# Fitting a nanobody to a flavobacterial monooxygenase

How does a binder cover a greasy patch without stranding the polar groups around it? That is the problem posed by this site on an antibiotic biosynthesis monooxygenase from Flavobacteriales. Leucine, methionine and aromatic side chains lie beside acids and stretches of backbone that need hydrogen-bond partners once water is pushed away. The binder is a nanobody of 124 residues. All structures and changes in binding described here are computed predictions, not measurements.

Target sequence: MLTYWKNGQAPSAPFFAVIFVSKKTDELEGYAAMDDLLMNEAQKQMGFLGYSSVSNSEGGIFISYWASREAIDIWRKHTDHQVAKQKAPRQWYQYYLSIISEVSSVREFHKNIQAMAE

Starting nanobody: QVQLVESGGGLVQAGGSLRLSCAASGFNVGPFPMGWYRQAPGKQRELVAAILGGRVLGYGDSVKGRFTISRGNAKNTVYLQMNSLSVEDTAVYYCARGSFSGDILLTPADATYWGQGTQVTVSS

Structure prediction before any mutation:
Amino acid sequence: MLTYWKNGQAPSAPFFAVIFVSKKTDELEGYAAMDDLLMNEAQKQMGFLGYSSVSNSEGGIFISYWASREAIDIWRKHTDHQVAKQKAPRQWYQYYLSIISEVSSVREFHKNIQAMAE
Amino acid sequence: QVQLVESGGGLVQAGGSLRLSCAASGFNVGPFPMGWYRQAPGKQRELVAAILGGRVLGYGDSVKGRFTISRGNAKNTVYLQMNSLSVEDTAVYYCARGSFSGDILLTPADATYWGQGTQVTVSS
Repeated sequence: MLTYWKNGQAPSAPFFAVIFVSKKTDELEGYAAMDDLLMNEAQKQMGFLGYSSVSNSEGGIFISYWASREAIDIWRKHTDHQVAKQKAPRQWYQYYLSIISEVSSVREFHKNIQAMAE
Repeated sequence: QVQLVESGGGLVQAGGSLRLSCAASGFNVGPFPMGWYRQAPGKQRELVAAILGGRVLGYGDSVKGRFTISRGNAKNTVYLQMNSLSVEDTAVYYCARGSFSGDILLTPADATYWGQGTQVTVSS
């Protein structure tokens, strides 16, 4: 699992997580392009804090982190608009689950960076 | 459009050093997994180093302690500092970008974009 923090470290709680769990179909025309577009735009959004992601051939978990519920609502409105321009978004997923959660605490550990990097 | 352009390759004596650069355009490198791979003649392309944000994700076993991946956000560029080079480091070096929804660049299949590559040749 891989975590990106916009400001280099986990933010102080509280903050919010949007958890997206999915399993993709074989019909992914347009998916990679939309994925790229949305990440390039998400990093510019007020209140975007970072993400964690893991996936394999059967599915994945993507978590985005946000400073406020209002930031999530603005972002979701934007993504709904962008996805509506695509003719096949319903074909991409066999299953998905989207959860909004409040984060009340965070703890992060990195083994010694010199040892892990080498 | 996403483009990755490597530079800094060339001929170097064993024991020497080189610094490779990967200039990215069409996206900001910050939130994307970025990495260096290499391919020697007759061998599979292998991971050299990967980075996400300011955090190094890992190094290939054969380059640990000698190579350092870093990035310059102001220049939208990823670097590979290669020290103590040996003949076994001779390869084409590729810059790669993963997706934020994919794996962490552990294998070549995790990369969604590739540069053209830059040749590094280490003479004995």

Numbering is sequential along each chain and follows no antibody scheme. In the starting complex, the nanobody's CDR1 loop lays P31 and F32 against a target helix carrying M39, N40 and Q43. Binder P33, together with L52 and L57 of CDR2, gathers around target L2 on a strand. From CDR3, F100 meets target D35, M39, Y51 and F62, S101 hydrogen-bonds to target D35, and R97 forms a salt bridge with target D36.

Mutations always refer to the nanobody. Each design is built on and compared with the working design, meaning the best one so far.

1. S101->G is predicted to render the binder less sticky toward the target. This CDR3 serine hydrogen-bonds to target D35, while its backbone bonds to target S53 and S55. Glycine has no hydroxyl to offer the acid and also makes the backbone more flexible. Either could account for the loss, though the variant yields no reliable pose in which to check.

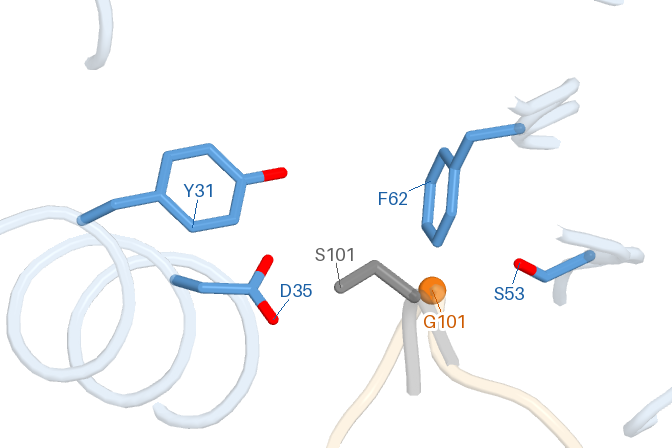
S101->G is shown with the old side chain in gray, the new residue in orange, and target Y31, D35, S53 and F62 in blue. The close-ups each come from a single predicted structure, whose polar contacts are dashed; the discussion ignores those that don't recur across predictions.

2. As for F32->N + D103->Y, the nanobody ends up binding worse in the prediction. F32 in CDR1 rests against target M39 and N40, whereas D103 in CDR3 only grazes target S55. A small polar amide is probably a poor substitute for a ring beside methionine. Still, the new contacts are uncertain, and the bulky tyrosine may share the blame.

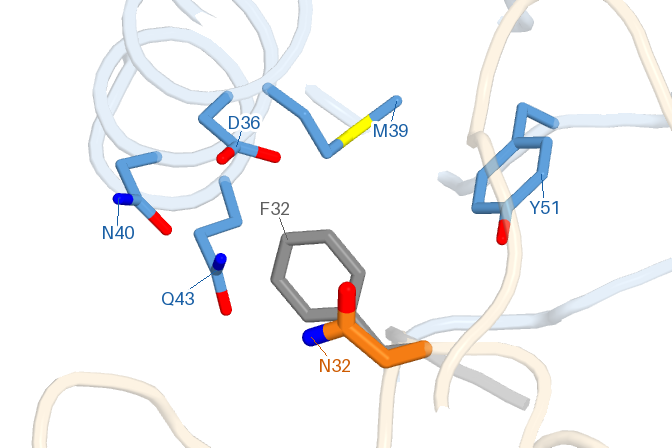
F32->N is shown with target D36, M39, N40, Q43 and Y51.

3. Modelling estimates that L52->H + G53->V diminishes binding. In CDR2, L52 nestles against target L2 and Y4, and G53 just reaches that same tyrosine. Histidine brings polarity to a hydrophobic contact, and valine adds a branched side chain where there was none. Both are plausible costs, but with no dependable structure of the variant they remain inferences.

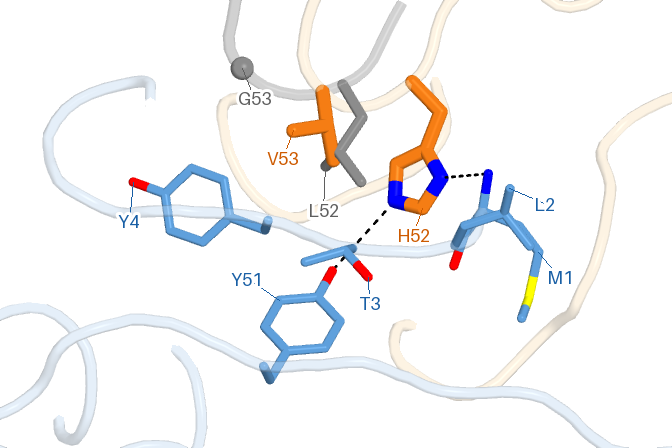
L52->H + G53->V is shown with target M1, L2, T3, Y4 and Y51.

4. In terms of binding the target, I104->P is expected to leave the binder on par with the working design. The CDR3 isoleucine leans on target L2, and the proline settles on neighboring target M1 instead. Binder S101 also loses its backbone hydrogen bond to target S53. Trading one nonpolar contact for another seems to roughly break even, and the mutation is not kept.

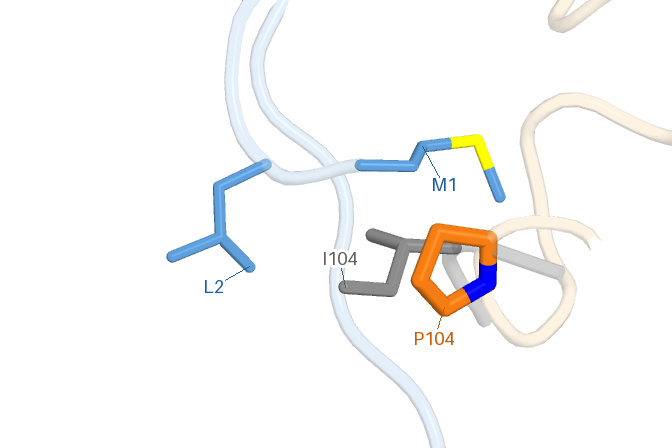
I104->P is shown beside target M1 and L2.

5. L57->S + Y113->N makes the modelled binder less sticky. L57 in CDR2 helps cover target L2, and Y113 in CDR3 hydrogen-bonds to target D36. The variant cannot be placed with confidence, but both replacements are shorter: serine offers little greasy surface, and asparagine may not reach the acid. Their effects cannot be separated here.

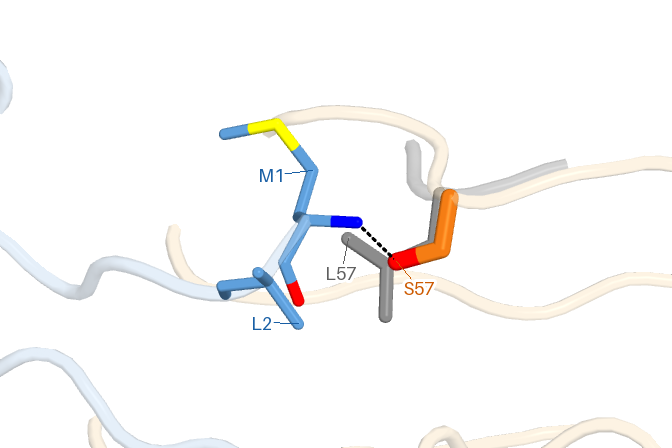
L57->S is shown beside target M1 and L2.

6. With R55->I + D103->S, predicted binding ends up worse. R55 in CDR2 lies against H110 in a target loop and hydrogen-bonds to it, something an isoleucine side chain cannot do. D103 has only its glancing contact with target S55. Losing the arginine is the more obvious explanation, although the new arrangement is unresolved and the serine could matter too.

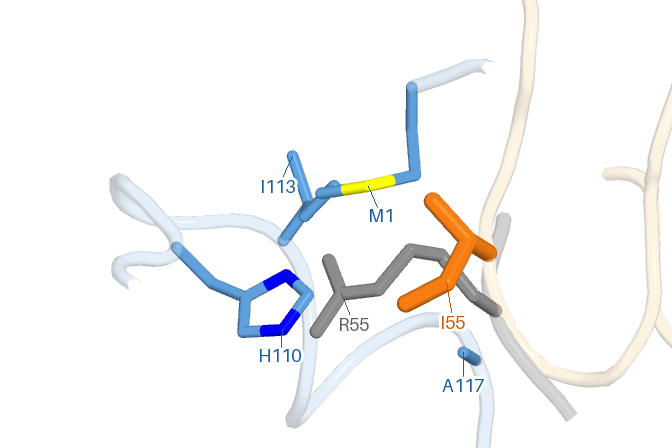
R55->I is shown with target M1, H110, I113 and A117.

7. The calculation estimates that I104->Y boosts binding. The isoleucine's contact with target L2 disappears, and the tyrosine finds no lasting partner on the target. Over in CDR1, binder N28 gains a hydrogen bond to target Q43. The local contacts do not explain the gain, which may come indirectly from how the loops sit. This becomes the working design.

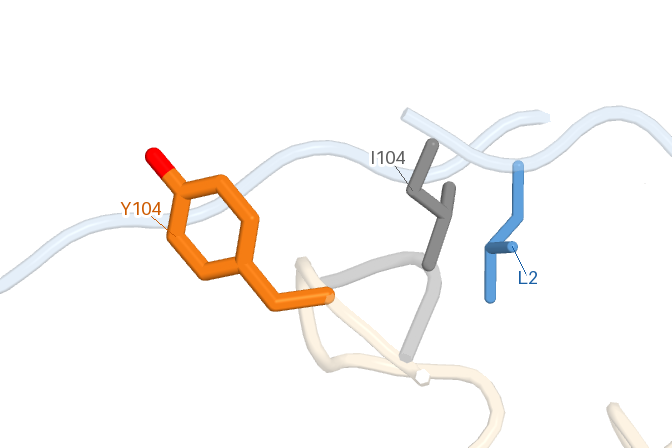
I104->Y is shown beside target L2.

8. For predicted binding, D103->G makes the binder far inferior to the working design. The aspartate merely brushes target S55, and no trustworthy pose emerges for the glycine variant, so contacts do not account for a loss this large. One possibility is that extra flexibility next to the bulky Y104 unsettles CDR3.

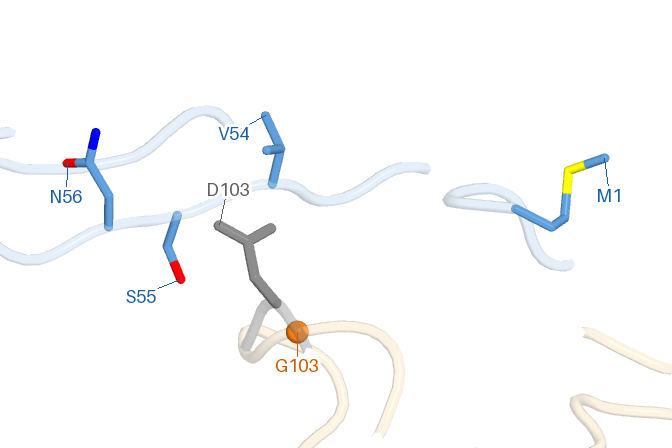
D103->G is shown with target M1, V54, S55 and N56.

9. P33->K + V56->P is predicted to render the binder much less sticky. P33 in CDR1 sits against target L2, while V56 in CDR2 skims target Q114 and A115. Lysine would bring a long, charged side chain to a nonpolar contact, and proline at 56 removes a backbone hydrogen-bond donor and could distort CDR2. Where the new residues end up is unclear.

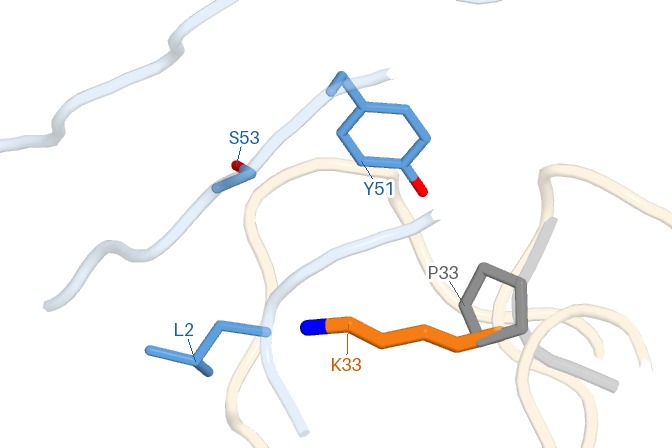
P33->K is shown with target L2, Y51 and S53.

10. As for P31->M + S99->K, the nanobody comes out binding far worse in the model. P31 in CDR1 fits among target Y4, M39 and Q43, with its backbone hydrogen-bonded to target Y51. S99 in CDR3 lightly touches target L2 and D35. No convincing complex is found, but two long, flexible side chains may simply crowd places suited to compact ones.

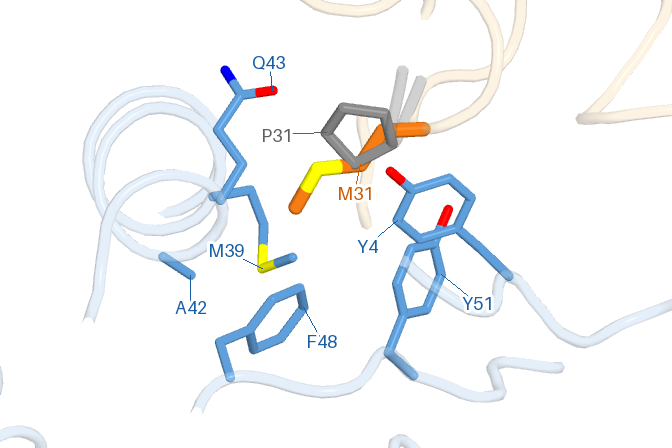
P31->M is shown with target Y4, M39, A42, Q43, F48 and Y51.

11. Modelling estimates that D103->G + Y104->P improves binding. Position 103 exchanges a faint contact with target S55 for one with target L2. P104 grazes target M1 and L2 where the tyrosine had no stable partner, and binder N28 loses its hydrogen bond to target Q43. These contacts hardly explain an improvement. Since glycine fares badly beside Y104 and proline is neutral beside D103, the pair probably works through CDR3 shape, with a flexible residue accommodating a rigid neighbor. Both mutations enter the working design.

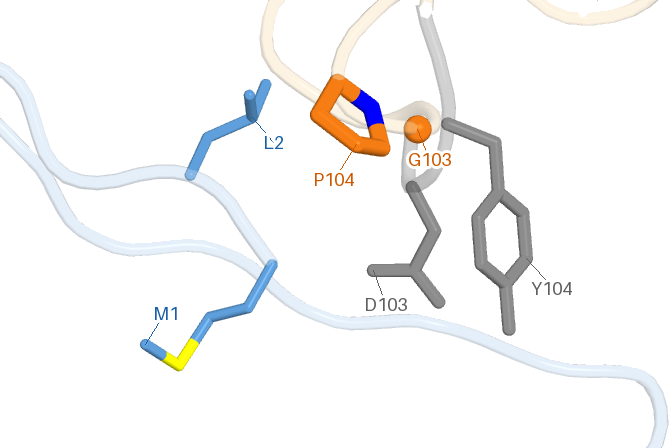
D103->G + Y104->P is shown near target M1 and L2, with the old binder laid onto the new pose.

12. In terms of binding the target, F27->M + F100->N is expected to make the binder superior to the working design. In CDR1, M27 rests on target N40, which F27 scarcely reaches, and binder N28 gains backbone and side-chain hydrogen bonds to target Q43. Binder F32 gives up its own contact with target N40. In CDR3, N100 loses the ring's packing against target D35 and F62 but keeps target M39 and Y51, along with the backbone bond to target S53. A closer CDR1 fit may outweigh the lost packing, or an amide may suit the acidic neighborhood. Neither mutation can be credited alone, and both are carried forward.

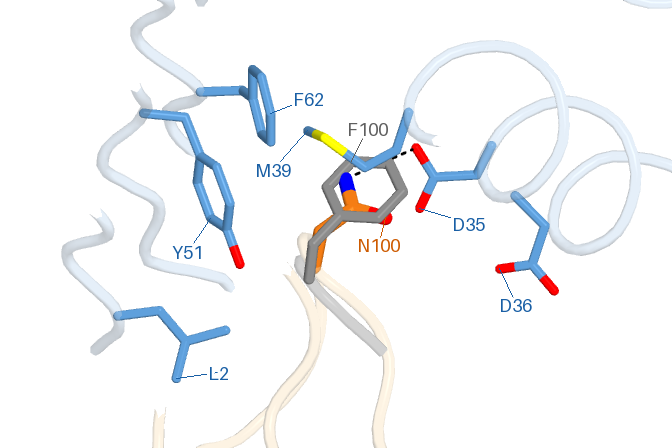
F100->N is shown with target L2, D35, D36, M39, Y51 and F62.

13. P31->T + N100->R leaves the modelled binder far less sticky. Both original residues engage target M39 and Y51, from CDR1 and CDR3 respectively, and their replacements have no reliable placement. Threonine gives up proline's rigid ring, while arginine may be too large for its spot despite the nearby acids. This echoes the loss in design 10, though neither design changes P31 alone.

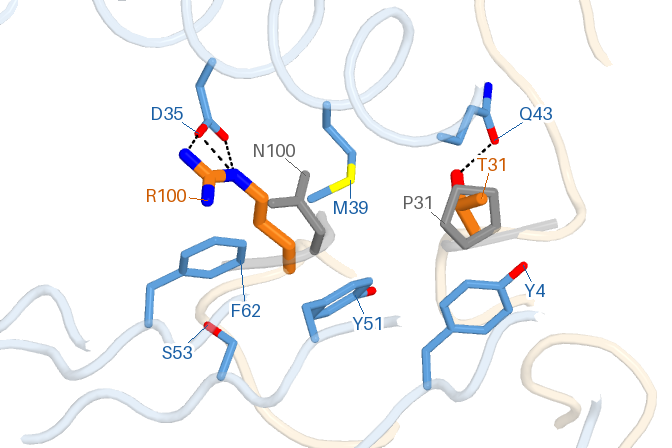
P31->T + N100->R is shown with target Y4, D35, M39, Q43, Y51, S53 and F62.

14. With L57->F + G102->Q, computed binding ends up much worse. L57 in CDR2, by now only skimming target L2, gives way to a ring lying on target M1. In CDR3, Q102 retains glycine's light touch on target S55 but not on target L2. Binder P33 and L52 both lose target L2, with L52 shifting to target M1 and T3, and binder Y59 loses a contact with target A115. The added bulk appears to break up the cluster around the target leucine, and the new contacts do not seem to compensate.

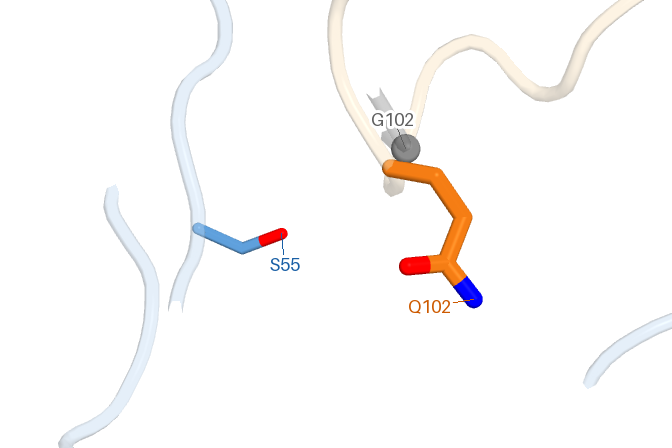
G102->Q is shown beside target S55.

15. The calculation estimates that P33->I sharply diminishes binding. Isoleucine sits against target L2 just as proline does. Binder R55 gains a hydrogen bond to the backbone of target T3, while binder Y59 loses target A115. These modest changes do not explain the size of the drop, which suggests that proline's compact shape or its restraint on CDR1 matters beyond its greasiness.

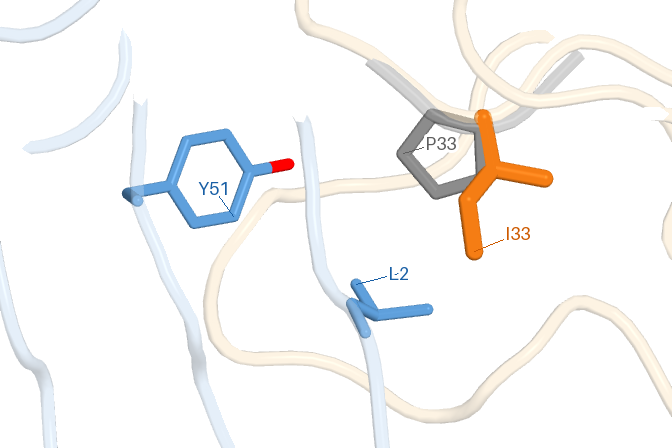
P33->I is shown with target L2 and Y51.

The best overall is design 12, which carries F27->M + F100->N + D103->G + I104->P relative to the start. It is predicted to bind far better than the starting nanobody, and its interface is modelled with confidence.

Final nanobody: QVQLVESGGGLVQAGGSLRLSCAASGMNVGPFPMGWYRQAPGKQRELVAAILGGRVLGYGDSVKGRFTISRGNAKNTVYLQMNSLSVEDTAVYYCARGSNSGGPLLTPADATYWGQGTQVTVSS

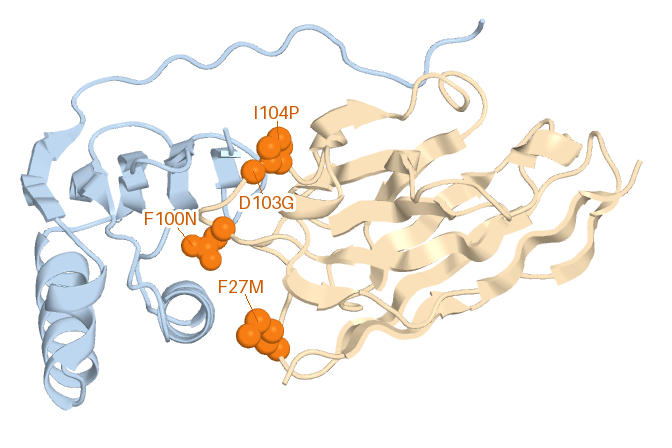
The final complex is shown with the target in pale blue, the binder in pale orange, and side chains that differ from the start as orange spheres.

So what does this target want? The predictions favor compact nonpolar cover for its hydrophobic patch: binder P31 against target Y4 and M39, F32 against target M39, and P33 and L52 around target L2. Along the target helix, they favor a flexible methionine at binder position 27 beside target N40, and an amide at 28 to bond with target Q43. Binder position 100 need not be aromatic, since asparagine serves there in the company of M27.

Polar partners complete the favored interface. Binder R97 pairs with target D36, R55 bonds to target H110, and S101 supplies a small hydroxyl for target D35 plus a backbone bond to target S55. Near the target's tail, binder Y59 rests on target A115, and framework G65 makes a backbone-to-backbone bond with target M116.

The predictions argue against removing the hydroxyl of binder S101 or replacing P33, even with isoleucine. On the less direct evidence of paired mutations, they also discourage replacing binder P31 or R55, putting polar residues at 32 or 52, and adding bulk at 57 and 102. At binder positions 103 and 104 they favor glycine followed by proline and disfavor glycine followed by tyrosine, so those two residues are best chosen together.